Engineer: This site mixes exposed hydrophobic side chains with charged ones, so a binder must cover greasy surface without stranding charges away from water. The target is a STAS/SEC14 domain-containing protein from Reichenbachiella, and the binder is a 92-residue minibinder.

Target: MKTIHEAEDAVLEFDDVQSILVFTWKGVVSEASVTKVLTLAAKAAYMTESIHWLIDRRQLEAYDAGARIWVKTNFLNKVGKELIQKTDKIGAVMAHDPMAQVSSNVLIDLLIEQNKQIKFQEFDSPIPASNWLSGQTEEAPTPKKRRFF

Starting binder: MKKKIKAKLEKVGDKIRVTITIKEDGKEYVRVYEFDSDGSNPKLIKSEDVTPNVPESIEKLLFRMANVAFDYYLFGHEEKANKQLQEAFLRA

Predicted structure:
Amino acid sequence: MKTIHEAEDAVLEFDDVQSILVFTWKGVVSEASVTKVLTLAAKAAYMTESIHWLIDRRQLEAYDAGARIWVKTNFLNKVGKELIQKTDKIGAVMAHDPMAQVSSNVLIDLLIEQNKQIKFQEFDSPIPASNWLSGQTEEAPTPKKRRFF
Amino acid sequence: MKKKIKAKLEKVGDKIRVTITIKEDGKEYVRVYEFDSDGSNPKLIKSEDVTPNVPESIEKLLFRMANVAFDYYLFGHEEKANKQLQEAFLRA
């Protein structure tokens, strides 16, 4: 596990063995932090064939308006296009604040709209999410190796 | 139902007007915000309350709901706003 970015409102870590990007959002997340973290995430995943996301939203309160606008206008079809297409699973830890959870899910819905193959699940804590992302919990085998049906 | 939320969005010139109404325990709070079409520069343009001296926690909640409603509009999922906000309000 490697820390790629650390600030008071955002942490990005990368597990290059399991190909898991780990996002931790805290408080009111600024446009600068979202821009930095998502750009670094796209760069970190550049050499991977498939990538998973762990999103720890337990301490999330909100994303700044500029951050949400930047995701729509600059991430989805530009900076993040390849990353989103490589994404297999997104595991999100439940936010303590129900409104923060809805705000986060709005953005996740945009990712799924762009790549409908993304598998999304919510978890009460990080360990079950990490286990699911690494394939240590019950899930059907990936269809890539058995798609001749 | 003791907690109800309604979000209404409409285009007004080059702005998007978001009306949030919440009802809780016989009290009703209405806030109208205007956003630029890209979601920038939110402004509170109207307040209606049955009870005066609205708590700051309610003011913050109304504004957060408006931002979520606008995001659903901006992303082409306007129909999801009321359902998702209602579910979150019931848990709050």

How do they meet?

Analyst: Every structure and every change in binding here is a prediction, not a measurement. The binder's first helix lays Leu61, Met65 and Val68 against target Met99, with Tyr72 and Phe75 near target Val106. Its second helix reaches target Pro98, Met99 and Glu113. Each mutant builds on the current lead, initially this design, and is compared with it.

Engineer: What happens with phenylalanine in place of Arg64, in the first helix?

Analyst: Predicted affinity decreases sharply, so arginine stays. It forms a salt bridge with target Asp97, hydrogen-bonds to the backbone of target Glu61 and rests on target Met99. The mutant cannot be placed reliably on the target, perhaps because a broad, rigid ring fits poorly here.

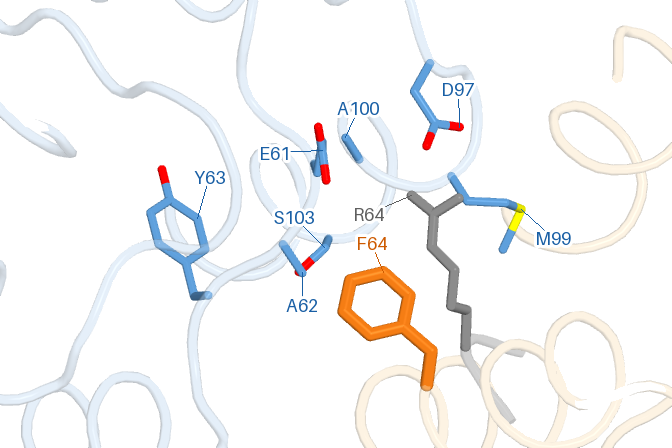
Phenylalanine (orange) in place of Arg64 (gray), with target residues in blue, including Glu61, Asp97 and Met99. Only one of the repeated predictions is pictured each time, with dashes for its possible hydrogen bonds; the discussion ignores those that don't recur across predictions.

Engineer: And lysine in place of both Arg64 and Phe75?

Analyst: The modelled interface deteriorates, and both are dropped. Lys64 still pairs with target Asp97 but loses the backbone hydrogen bond. Phe75 covers target Lys72, Val106, Leu107 and Leu110, whereas Lys75 keeps only Leu110 and pairs with target Glu113. A charge beside that hydrophobic patch may be costly, though this mutant cannot separate the replacements.

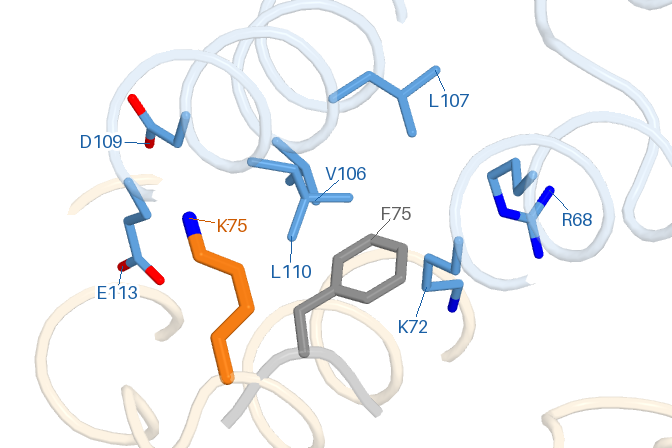
Lysine in place of Phe75, with target Lys72, Val106, Leu110 and Glu113.

Engineer: What about arginine in place of Ser40, with phenylalanine in place of His77?

Analyst: Predicted affinity increases, making this the current lead. In a loop, Ser40 only grazes target Ile69, while Arg40 forms a salt bridge with target Glu31. In the second helix, histidine's hydrogen bond to target Glu113 gives way to phenylalanine packing against target Asp109 and Leu110. The charge pair, the nonpolar cover or both could be responsible.

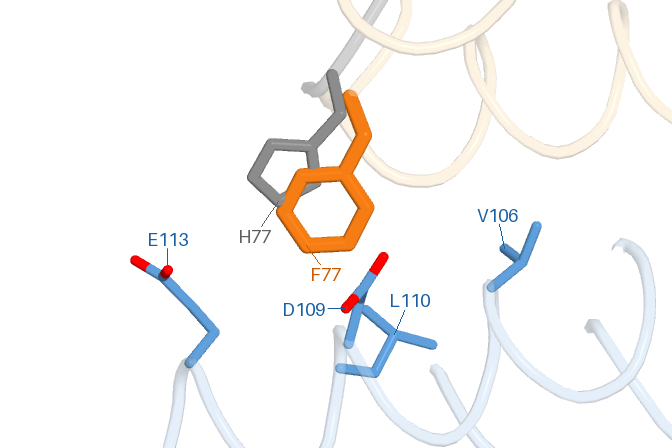
Phenylalanine in place of His77, with target Asp109, Leu110 and Glu113.

Engineer: Valine in place of Pro42, and methionine in place of Arg64?

Analyst: Predicted affinity is about the same, and neither is kept. Val42 loses the loop's contact with target Ile69. Met64 gives up arginine's polar contacts but still lies against target Met99, which suggests that a flexible chain can serve here without the salt bridge.

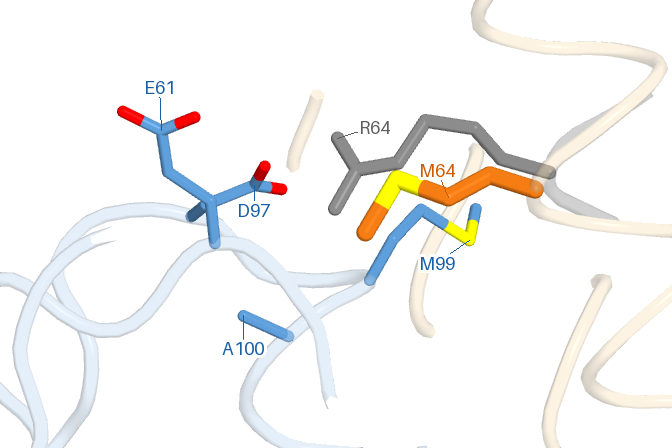
Methionine in place of Arg64, with target Glu61, Asp97 and Met99.

Engineer: How does tyrosine in place of Leu85 fare, in the second helix?

Analyst: The modelled interface deteriorates badly, so leucine remains. Both side chains touch target Met99. New contacts appear, including a hydrogen bond from binder Tyr72 to target Asp109, but binder Arg91 leaves target Pro98. The larger ring may shift how the helix sits, and added contacts need not mean a better fit.

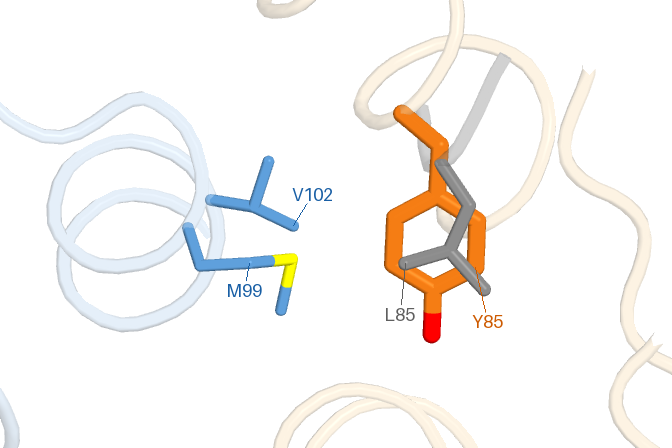
Tyrosine in place of Leu85, with target Met99 and Val102.

Engineer: What does lysine in place of Arg40 do?

Analyst: It leaves predicted affinity essentially unchanged, and the lead keeps arginine. Lys40 settles against target Ala65 instead of pairing with target Glu31, so that salt bridge appears dispensable.

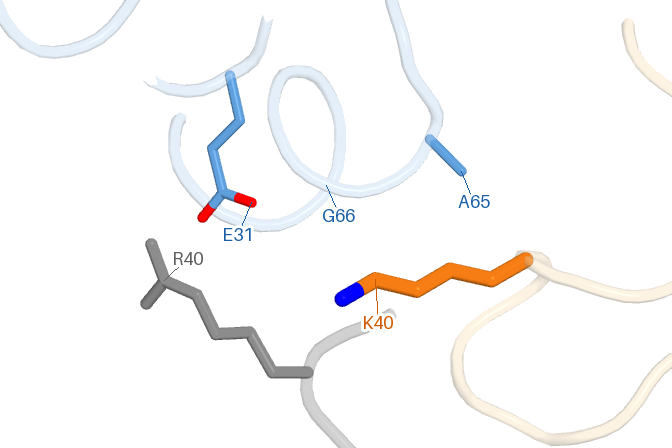
Lysine in place of Arg40, with the old binder overlaid on the new pose near target Glu31, Ala65 and Gly66.

Engineer: Suppose lysine in place of Arg40 comes with glycine in place of Phe75?

Analyst: The modelled interface holds about level, and neither carries forward. Lys40 lies against target Gly66 and Ile69. Gly75 surrenders the ring's broad packing and merely brushes target Lys72 and Leu110, while the backbone of binder Leu74 gains a hydrogen bond to that lysine. The contacts do not explain why losing so much costs so little.

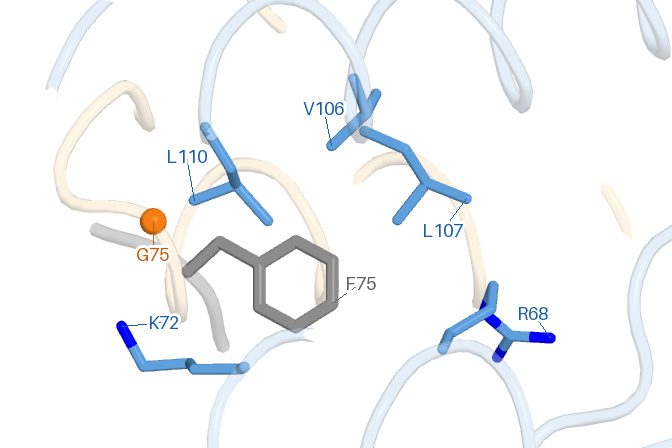
Glycine in place of Phe75, with target Arg68, Lys72, Val106, Leu107 and Leu110.

Engineer: And glutamate in place of Arg64, with alanine in place of Asp71?

Analyst: Predicted affinity hardly moves, so the lead stands. The first helix loses its salt bridges to target Asp97 and Arg68, though Glu64 still touches target Met99. Binder Arg40 gains contact with target Gly66, and binder Val68 with target Ser103. These may compensate, or the bridges may be worth little, since pairing charges means partly stripping them of water.

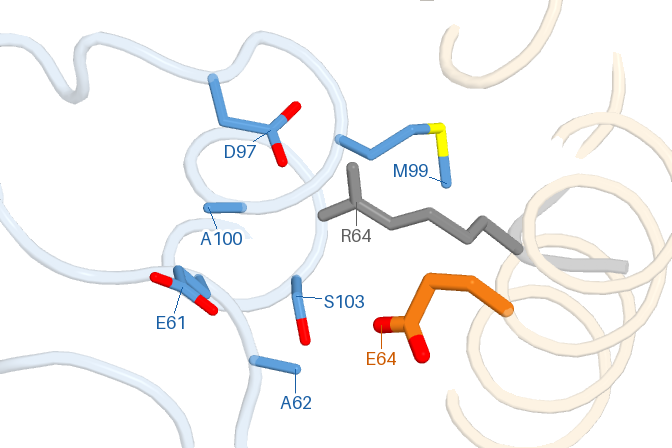
Glutamate in place of Arg64, with target Glu61, Asp97 and Met99.

Engineer: What about phenylalanine in place of Leu85?

Analyst: Predicted affinity decreases, and the replacement is set aside. Phe85 reaches target Val102 as well as Met99, but binder Arg91 again loses target Pro98. Both aromatic replacements share that loss, which points to ring bulk. Tyrosine's hydroxyl may add a further penalty.

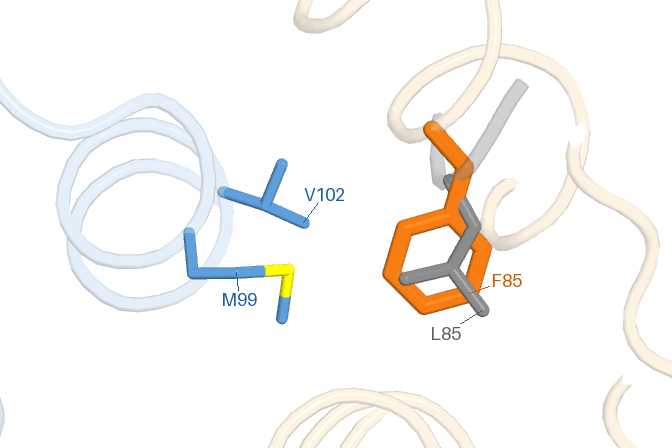
Phenylalanine in place of Leu85, with target Met99 and Val102.

Engineer: Alanine in place of Arg40, together with valine in place of Leu61?

Analyst: There is a large decrease in predicted affinity, and both are discarded. Ala40 cannot pair with target Glu31. The shorter Val61 loses steady contact with target Met99, as does binder Leu85. Since Lys40 manages without the salt bridge, I suspect the thinner packing around the methionine, though neither replacement is isolated.

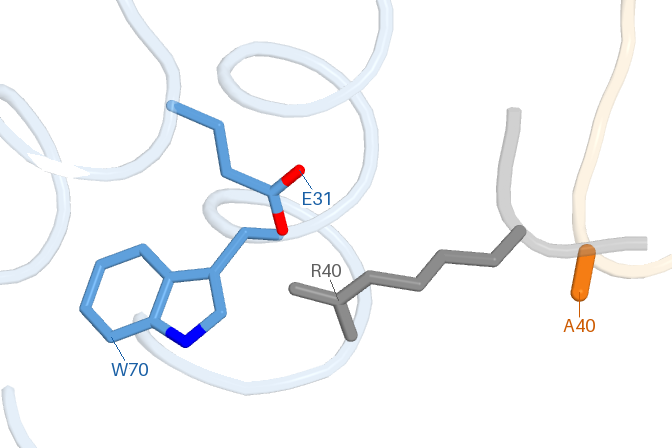
Alanine in place of Arg40, with target Glu31 and Trp70.

Engineer: What comes of isoleucine in place of Val68, in the first helix?

Analyst: The modelled interface improves, and this becomes the current lead. Isoleucine touches target Met99 and Val102 just as valine does, and its extra carbon may fill the space more snugly. Binder Ala88 gains contact with target Met99 as binder Leu85 loses it, and the backbone of binder Leu74 hydrogen-bonds to target Lys72.

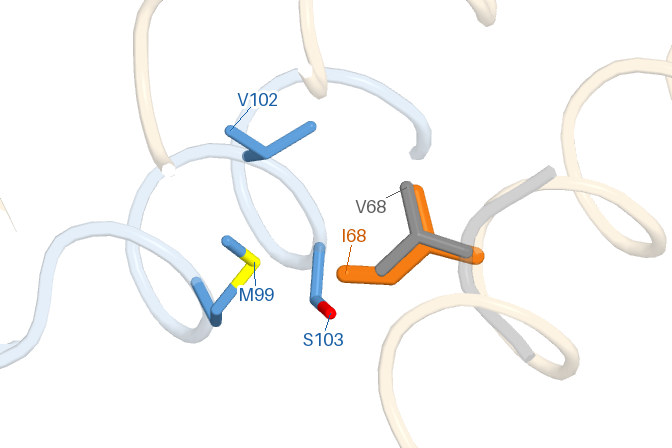
Isoleucine in place of Val68, with target Met99, Val102 and Ser103.

Engineer: And asparagine in place of Asp38, in the loop?

Analyst: Predicted affinity stays much the same, and aspartate is retained. Packing against target Ile69 fades to a light touch, and the hydrogen bond from binder Leu74 disappears. Neither those contacts nor the negative charge seems decisive.

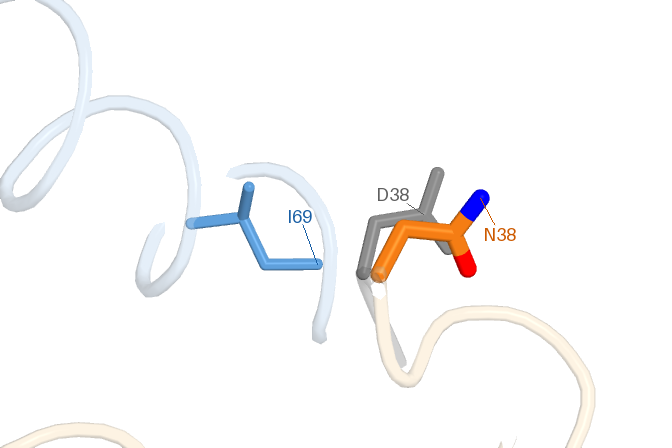
Asparagine in place of Asp38, with target Ile69.

Engineer: How about methionine in place of Leu61 and tyrosine in place of Ile68?

Analyst: The modelled interface deteriorates greatly, so the lead is unchanged. Met61 lacks leucine's steady contact with target Met99. Tyr68 keeps target Met99 and Val102 and adds Ser103, while binder Leu74 loses its hydrogen bond. Crowding by the ring, lost packing at position 61 or both could account for it.

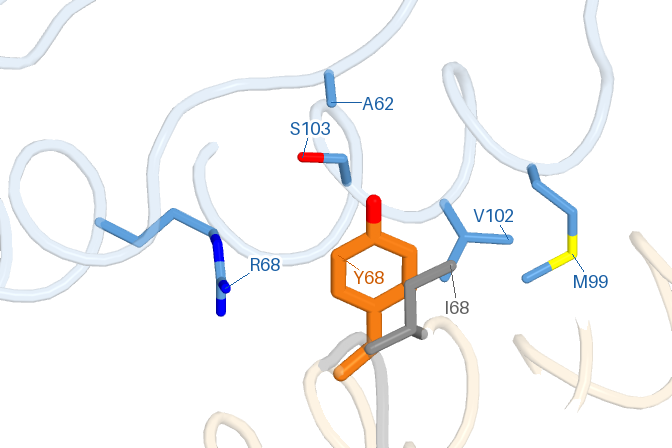
Tyrosine in place of Ile68, with target Met99, Val102 and Ser103.

Engineer: What follows from glutamate in place of Ala88, in the second helix?

Analyst: Predicted affinity decreases steeply, and alanine stays. Its methyl group sits against target Pro98 and Met99, whereas the mutant has no trustworthy bound arrangement. A longer, charged side chain probably finds neither room nor a partner on that nonpolar surface.

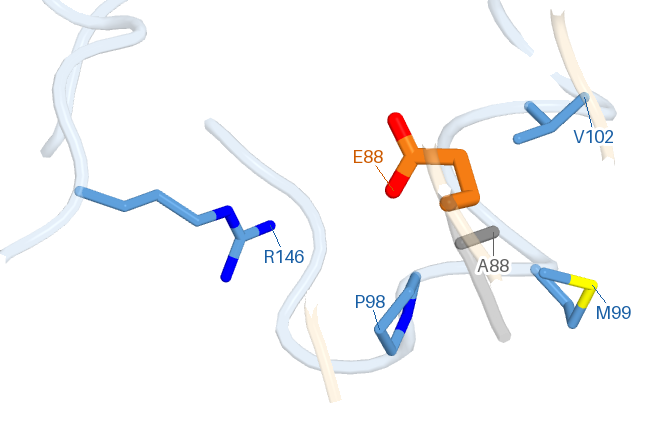
Glutamate in place of Ala88, with target Pro98, Met99 and Val102.

Engineer: Alanine in place of Leu9, in the first strand?

Analyst: Predicted affinity increases, and the mutant takes over as the current lead. Neither side chain makes lasting contact with the target, and binder Leu74 loses its hydrogen bond to target Lys72. The contacts do not explain the gain, although an indirect effect through the binder's fold is possible.

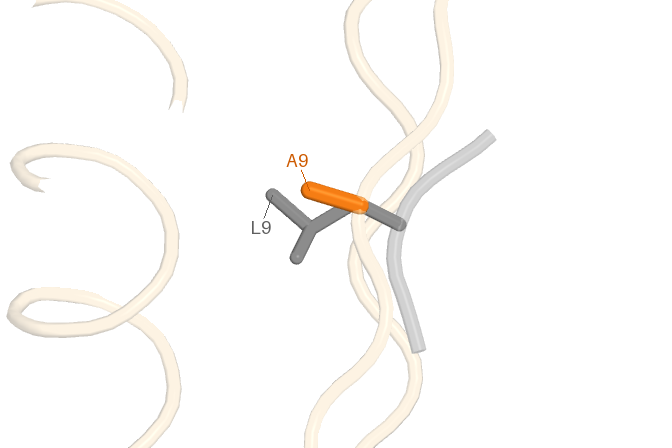
Alanine in place of Leu9, with no target residue near enough to draw.

Engineer: What about asparagine in place of Gln84, in the second helix?

Analyst: The modelled interface is comparable, and glutamine remains. Both amides only skim target Val102, so shortening the side chain presumably has little to disturb.

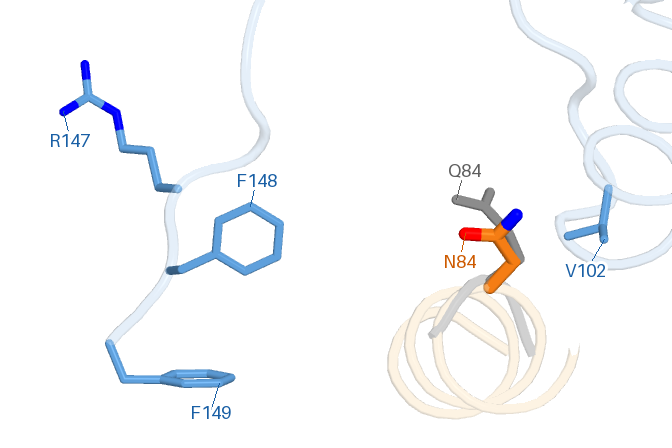
Asparagine in place of Gln84, with target Val102, Arg147, Phe148 and Phe149.

Engineer: And histidine in place of Ser37?

Analyst: There is no clear change in predicted affinity, so serine is kept. Either residue at this loop position makes only glancing contact with target Ile69, and the ring apparently finds nothing more to grip.

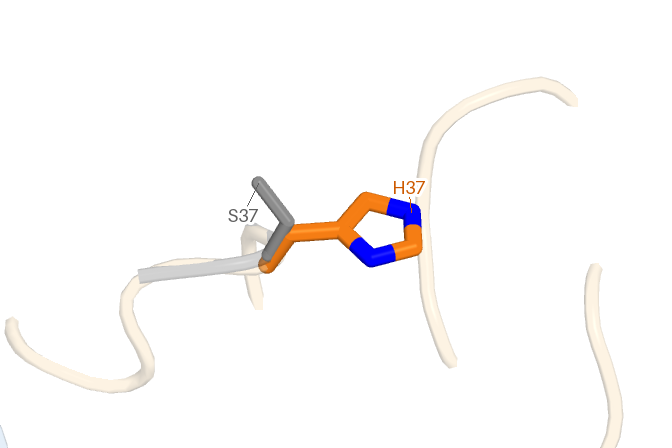
Histidine in place of Ser37, with no target residue close enough to show.

Engineer: How does valine in place of Lys4 do, alongside lysine in place of Arg64?

Analyst: Predicted affinity is roughly level, and neither is adopted. Position 4, in the first strand, has no steady target contact either way. Lys64 keeps target Asp97 and Met99 but loses the hydrogen bond to target Glu61, while binder Phe75 picks up target Ile69. This tolerance suggests that Lys75 is the liability in the double-lysine mutant, though the backgrounds differ.

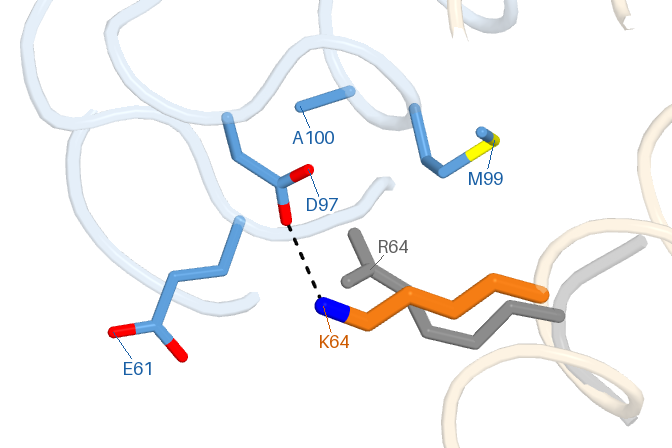
Lysine in place of Arg64, with target Glu61, Asp97 and Met99.

Engineer: Which design comes out best overall?

Analyst: The one with alanine in place of Leu9, arginine in place of Ser40, isoleucine in place of Val68 and phenylalanine in place of His77. Its predicted affinity is far higher than the starting binder's, and its interface is modelled with confidence.

Final binder: MKKKIKAKAEKVGDKIRVTITIKEDGKEYVRVYEFDSDGRNPKLIKSEDVTPNVPESIEKLLFRMANIAFDYYLFGFEEKANKQLQEAFLRA

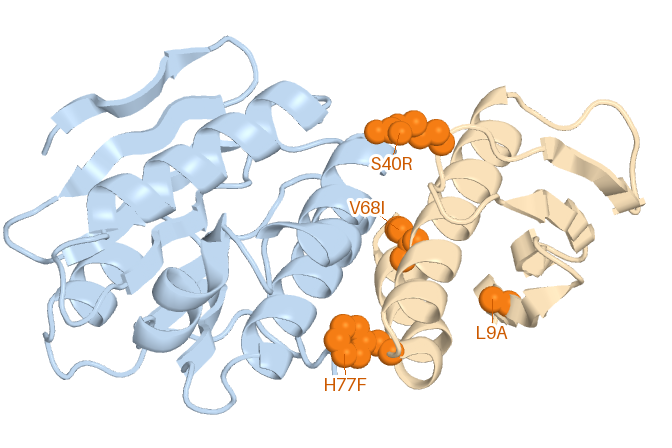
The final complex, with the target pale blue, the binder pale orange and the side chains that differ from the start as orange spheres.

Engineer: So what does this target want from a binder?

Analyst: The predictions favor closely fitted nonpolar side chains around target Pro98, Met99 and Val102. On the binder, that means leucine at 61, isoleucine at 68 and a small residue such as alanine at 88, with Met65 and Arg91 also lining the patch. They favor Phe77 against target Leu110 together with Arg40, although those gain only as a pair and lysine does about as well at 40. Ala9 is favored for reasons the contacts leave open.

Individual salt bridges appear less important. Binder position 64 accepts flexible chains of differing charge, all touching target Met99, and Phe75 seems dispensable in a design carrying Phe77. The predictions argue against phenylalanine at 64, aromatic rings at 85 and glutamate at 88. Less certainly, because they come in pairs, they disfavor lysine at 75, valine or methionine at 61 and tyrosine at 68. Above all, they favor enclosing target Met99 without crowding it.